# Exploring a minibinder for a GIY-YIG domain-containing protein

A tryptophan on a strand of this GIY-YIG domain-containing protein marks the site, with helices bearing charged and nonpolar side chains nearby. The binder is a helical miniprotein of 73 residues. All structures and binding effects here come from computation, not measurement.

Target sequence: MSRNYNYYVYIMASVSGVLYVGVTNNLIRRVEEHKNETVDGFSKKYKTHKLVYYEWFTDVNCAILREKEIKKWRREKKIYLVEKENDRWGDLNGNLIGK

Starting binder: QSIEEQIDKAMAELKELVKKAYKSGKSKKIALEYARSVRILKKMIKKSKNPEERKFLLQNMKSKLRQMKNYLQ

Here is the predicted structure of the unmutated complex.
Amino acid sequence: MSRNYNYYVYIMASVSGVLYVGVTNNLIRRVEEHKNETVDGFSKKYKTHKLVYYEWFTDVNCAILREKEIKKWRREKKIYLVEKENDRWGDLNGNLIGK
Amino acid sequence: QSIEEQIDKAMAELKELVKKAYKSGKSKKIALEYARSVRILKKMIKKSKNPEERKFLLQNMKSKLRQMKNYLQ
């Protein structure tokens, strides 16, 4: 029996450069929640509204392991990861593919 | 270069990265999940009749390869 789940490990950024790492099964909705400040107290306080990085997974356990790995990194290493794919720090919202 | 040539190059690079994943100290599970994503994107490109969609999917395929390469570094 086939399951077709989509999981995303993602990084949000504030205007001031504060970074938030998360995992979700619905990236479009989660980005909207960040922009509406309805995720948690940290993301609300720092206004992490810009989607700057994401990785797509079909296996929830892989996504969780990757999210935990990235979350532990120092800020500099997270910045390096983002800049390898998004050196302009553009908002990636609307460029999503999650079929 | 045509989209087909770029796909062929991407799949050749994937083959080498999969070999590297089996030799790395990194999680094979995560590395092979990246590989699965590349293969799914190839299938999506082959099904698509829209040139702009095909281009977008190819960019995502290349991005997934870069993520895999960076992970295995």

The binder's second helix initially lies against target W56, F57, T58 and C62, while its third reaches Y54, E55, K84 and E85. Each mutant is made from and compared with the parent sequence, the best design so far, which changes only when a mutant improves on it.

## 1. Positions 56 and 63

Q: Is F to Y at position 56, with S to T at position 63, likely to make the binder stickier?

A: Yes, likely stickier, and this becomes the parent sequence. Binder F56 only grazes target N95, whereas tyrosine rests against target K99. Threonine gives up serine's hydrogen bond to target E85. The new ring contact may help, but neither mutation can be credited alone.

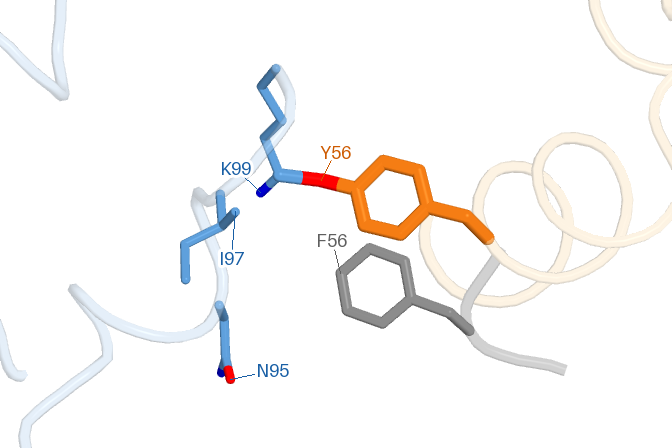
F to Y at position 56 near target N95, I97 and K99, with the old side chain gray, the new orange and target residues blue. Dashes in these pictures mark polar contacts in a single prediction; the text goes by what most predictions agree on, which may be fewer bonds.

## 2. Position 30

Q: Would I to Q at position 30 give a stronger or weaker candidate?

A: Much weaker, it seems. Isoleucine lies against target L65 and R66, and with glutamine the binder cannot be placed reliably. A polar amide probably suits these greasy side-chain surfaces poorly.

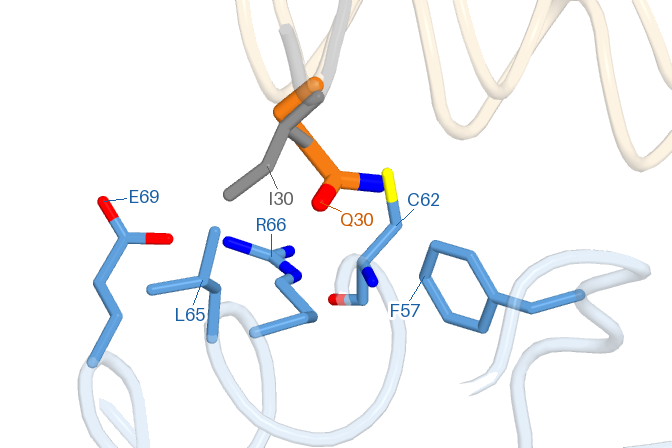
I to Q at position 30, overlaid on the earlier pose, near target L65 and R66.

## 3. Position 33

Q: What would you expect from E to Y at position 33?

A: Expect far weaker binding. Glutamate touches target F57 and C62 and hydrogen-bonds to both the side chain and backbone of T58. The mutant's placement is uncertain, plausibly because a bulky ring cannot reproduce those bonds.

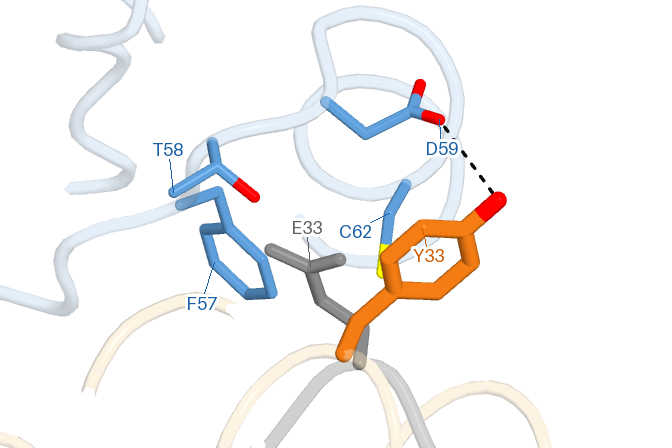
E to Y at position 33 near target F57, T58, D59 and C62.

## 4. Positions 47 and 66

Q: Does K to W at position 47, with R to K at position 66, gain or lose affinity?

A: It loses much of its predicted affinity, and no dependable pose emerges. Binder K47 has no lasting target contact, while binder R66 forms a salt bridge with target E85. Shorter lysine may bridge less well, though the tryptophan could also be responsible.

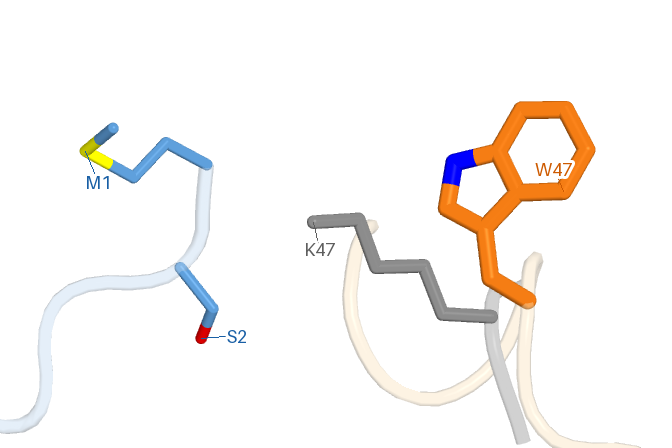
K to W at position 47, overlaid on the earlier pose, near target M1 and S2.

## 5. Position 67

Q: Is Q to Y at position 67 likely to make the binder stickier?

A: No, likely less sticky. Glutamine hydrogen-bonds to the backbone of target Y54 and leans on E55. Tyrosine leaves the pose in doubt, perhaps because this strand calls for a slender amide.

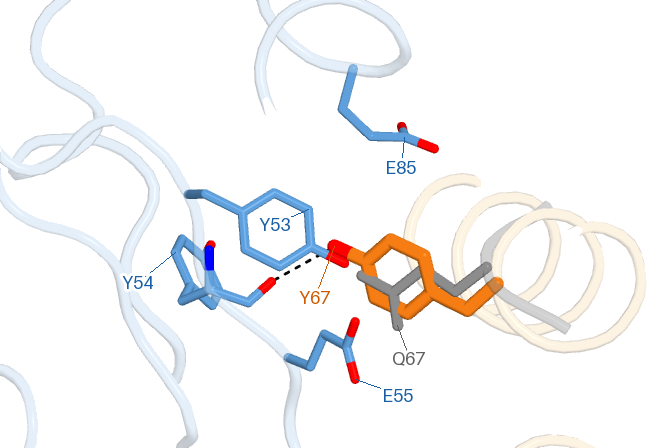
Q to Y at position 67 near target Y53, Y54, E55 and E85.

## 6. Position 37

Q: Would S to N at position 37 give a stronger or weaker candidate?

A: Much stronger, it seems, and it becomes the parent sequence. Both residues sit against target W56, and binder E33 now adds a hydrogen bond to the backbone of target D59. The larger asparagine may cover the tryptophan better and settle the second helix.

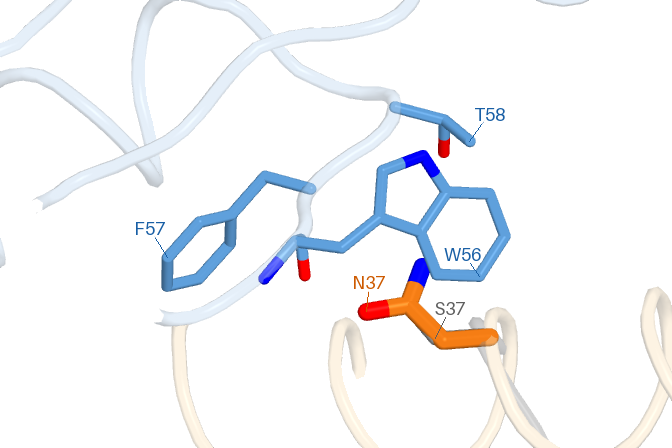
S to N at position 37 near target W56, F57 and T58.

## 7. Positions 29 and 56

Q: What would you expect from K to P at position 29, with Y to F at position 56?

A: Expect roughly unchanged binding. Proline only brushes target C62, where lysine makes fuller contact, and either ring meets target K99. Proline often disrupts helices, but may be tolerated this near the start of one.

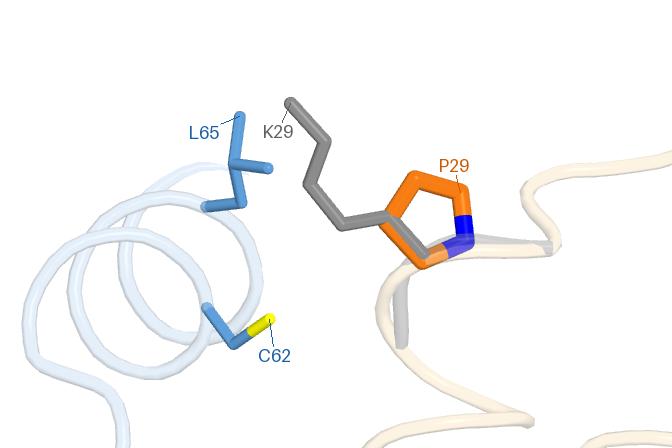
K to P at position 29 near target C62 and L65.

## 8. Positions 56 and 67

Q: Does Y to R at position 56, with Q to N at position 67, gain or lose affinity?

A: It loses heavily in the prediction. Arginine drops the contact with the like-charged target K99. Asparagine still touches target E55, but bonds to Y53 instead of the Y54 backbone. Binder N70 and Q73 also release target K84 and Y80, respectively. Either mutation could be loosening the third helix.

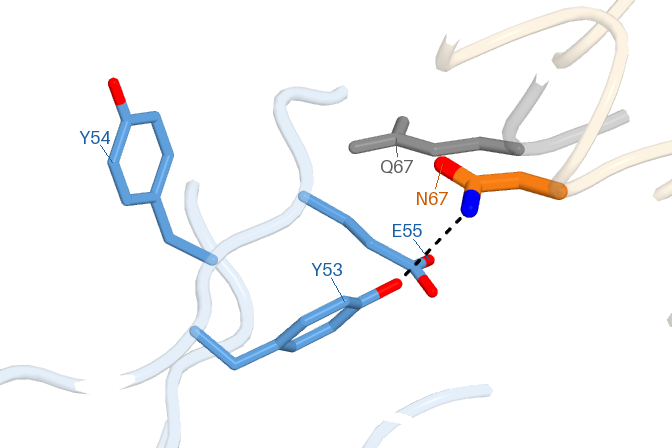
Q to N at position 67 near target Y53, Y54 and E55.

## 9. Position 66

Q: Is R to Y at position 66 likely to make the binder stickier?

A: No, likely less sticky. Tyrosine lies against target K84 and E85 and hydrogen-bonds to the K84 backbone, and the binder shifts. These contacts apparently fail to replace arginine's salt bridge with E85.

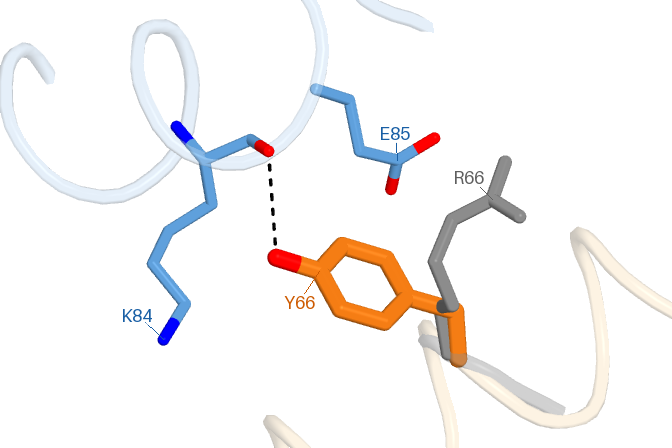
R to Y at position 66 near target K84 and E85.

## 10. Position 30

Q: Would I to M at position 30 give a stronger or weaker candidate?

A: Stronger, it seems, and it becomes the parent sequence. Methionine keeps contact with target R66 and trades L65 for F57 and C62. Flexible like glutamine but nonpolar, it probably fits this patch better. The gain comes despite lost contacts from binder Y34, Y71 and Q73 to target E55, R66 and Y80, respectively.

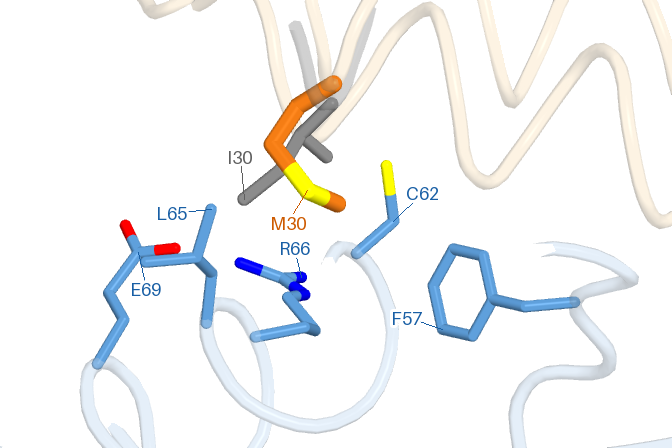
I to M at position 30 near target F57, C62, L65 and R66.

## 11. Position 29

Q: What would you expect from K to Q at position 29?

A: Expect about the same binding. Both side chains rest on target C62, so the positive charge appears dispensable.

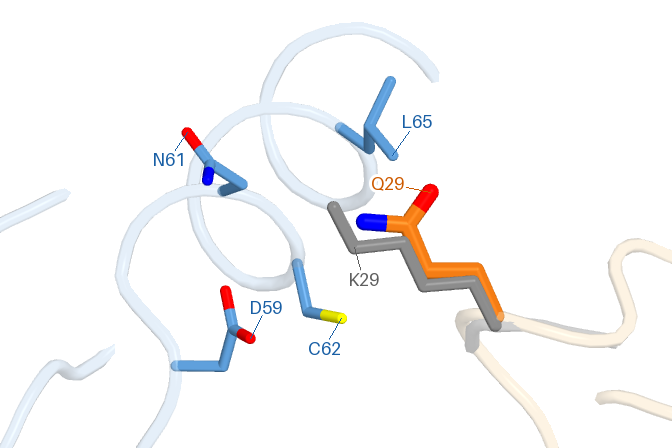
K to Q at position 29 near target D59 and C62.

## 12. Positions 36 and 71

Q: Does R to K at position 36, with Y to T at position 71, gain or lose affinity?

A: It loses a great deal of modelled affinity. Either residue at 36 just skims target T58. Threonine gives up tyrosine's light contact with target R66 and E69, and binder R66 fits less closely against target E85. These small changes do not readily explain so large a drop.

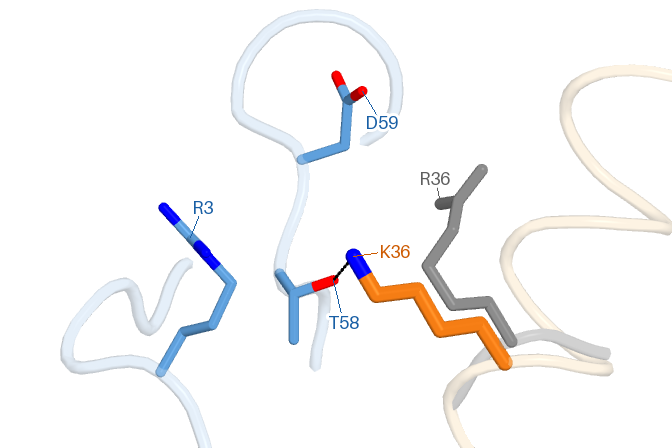
R to K at position 36 near target R3, T58 and D59.

## 13. Positions 29 and 67

Q: Is K to R at position 29, with Q to D at position 67, likely to make the binder stickier?

A: No, likely far less sticky, with no trustworthy pose. In the parent sequence, K29 touches target C62 and Q67 bonds to the target Y54 backbone. Aspartate is the likelier cause, being short and negative beside target E55, but it is not tested alone.

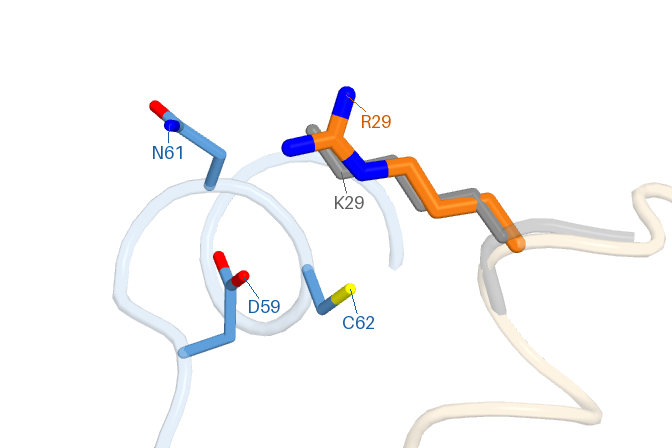
K to R at position 29, overlaid on the earlier pose, near target D59, N61 and C62.

## 14. Position 56

Q: Would Y to F at position 56 give a stronger or weaker candidate?

A: Neither; it seems equivalent. Tyrosine now only grazes target K99, and phenylalanine settles against target I97. The hydroxyl appears unnecessary here, which cautions against crediting it for the first mutant's gain.

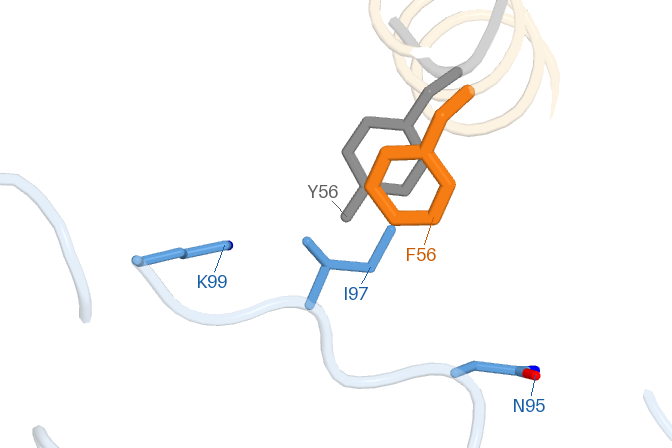
Y to F at position 56 near target N95, I97 and K99.

## 15. Positions 26 and 33

Q: What would you expect from K to R at position 26, with E to T at position 33?

A: Expect weaker binding, likely. The loop residue at 26 loses a faint contact with target E69. The binder adopts a different pose, with T33 against target W56. Threonine is probably too short for glutamate's bonds to target T58 and D59, although the mutations are not separated.

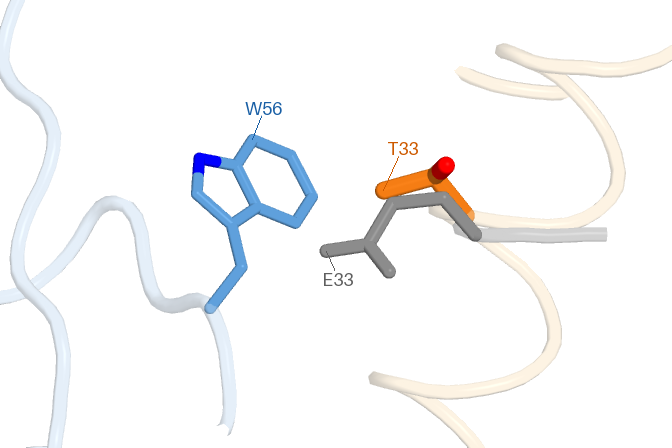
E to T at position 33 near target W56, with the old binder overlaid on the new pose.

## 16. Position 41

Q: Does L to P at position 41 gain or lose affinity?

A: It loses sharply in the model. Leucine lies against target W56, while proline makes no steady contact and probably distorts the helix. Binder E33 also eases away from target D59. A new hydrogen bond from binder N37 to the target W56 backbone does not compensate.

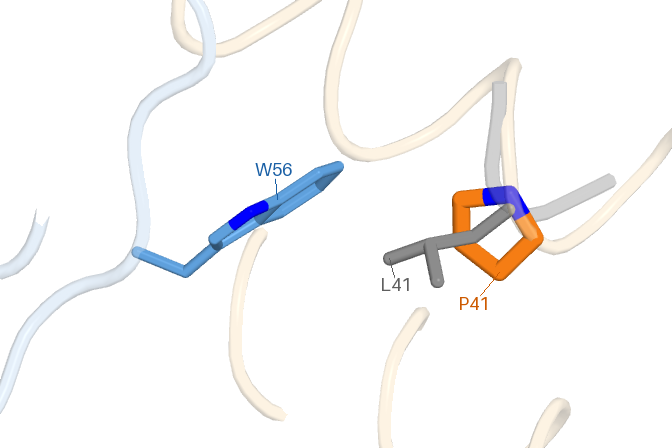
L to P at position 41 near target W56.

## 17. Position 33

Q: Is E to H at position 33 likely to make the binder stickier?

A: No, likely much less sticky. Histidine ends up against target W56 in a different pose, without the bonds to target T58 and D59. Those bonds apparently outweigh any repulsion between glutamate and D59.

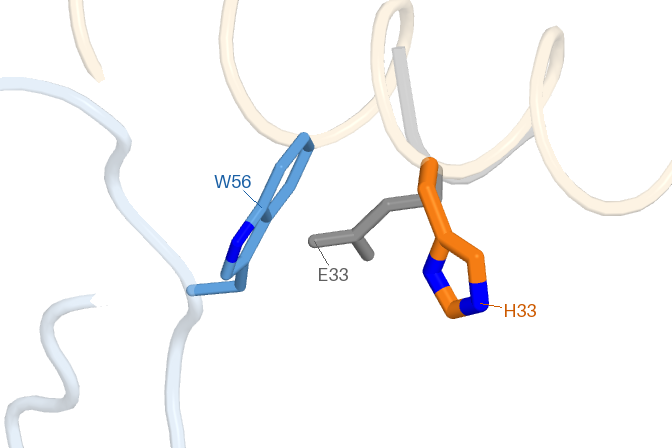
E to H at position 33 near target W56, with the old binder overlaid on the new pose.

## 18. Position 73

Q: Would Q to E at position 73 give a stronger or weaker candidate?

A: Neither; it seems equivalent. Glutamine brushes target Y80 and K84, and glutamate forms a salt bridge with K84. At the binder's mobile tip, such a pair may be worth little.

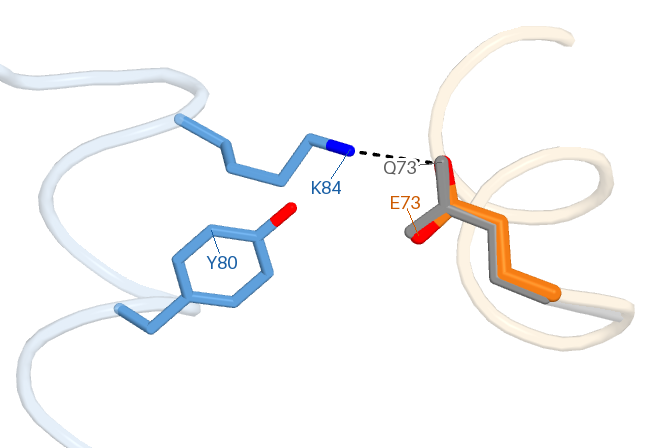
Q to E at position 73 near target Y80 and K84.

## 19. Position 29

Q: What would you expect from K to V at position 29?

A: Expect little change in binding. Valine makes lighter contact with target C62, while binder N37 gains a hydrogen bond to target T58 and binder I40 also reaches it. Position 29 again looks tolerant.

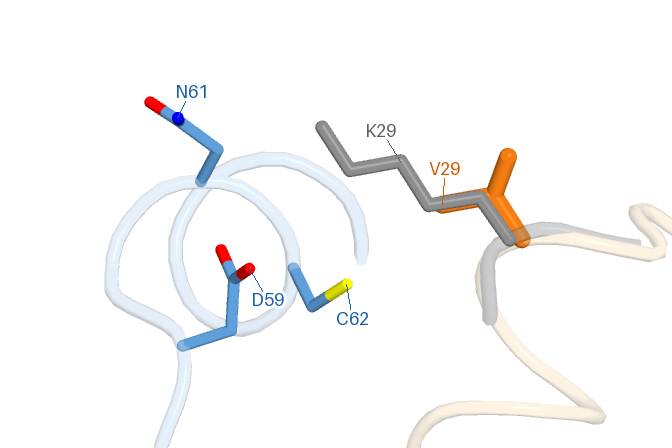
K to V at position 29 near target D59, N61 and C62.

## What the target wants

The best design is mutant 10, which carries M30, N37, Y56 and T63 and is predicted to bind far better than the start.

Final binder: QSIEEQIDKAMAELKELVKKAYKSGKSKKMALEYARNVRILKKMIKKSKNPEERKYLLQNMKTKLRQMKNYLQ

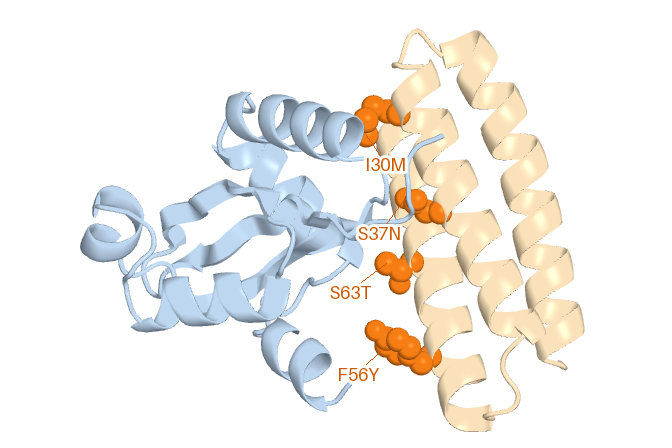
The final complex, with the target pale blue, the binder pale orange and side chains that differ from the start as orange spheres.

On the binder's second helix, the predictions favor nonpolar methionine at 30 against target F57, C62 and R66, and glutamate at 33 bonding to target T58 and D59. They favor asparagine at 37 against target W56, alongside binder I40 and L41.

On the third helix, they favor arginine at 66 paired with target E85 and glutamine at 67 reaching the target Y54 backbone. Binder Y34 and K64 also supply hydrogen bonds, but are never varied. Position 29 accepts several side chains, 56 either tyrosine or phenylalanine, and 73 glutamine or glutamate.

The predictions argue against glutamine at 30, proline at 41, and replacing binder E33, R66 or Q67.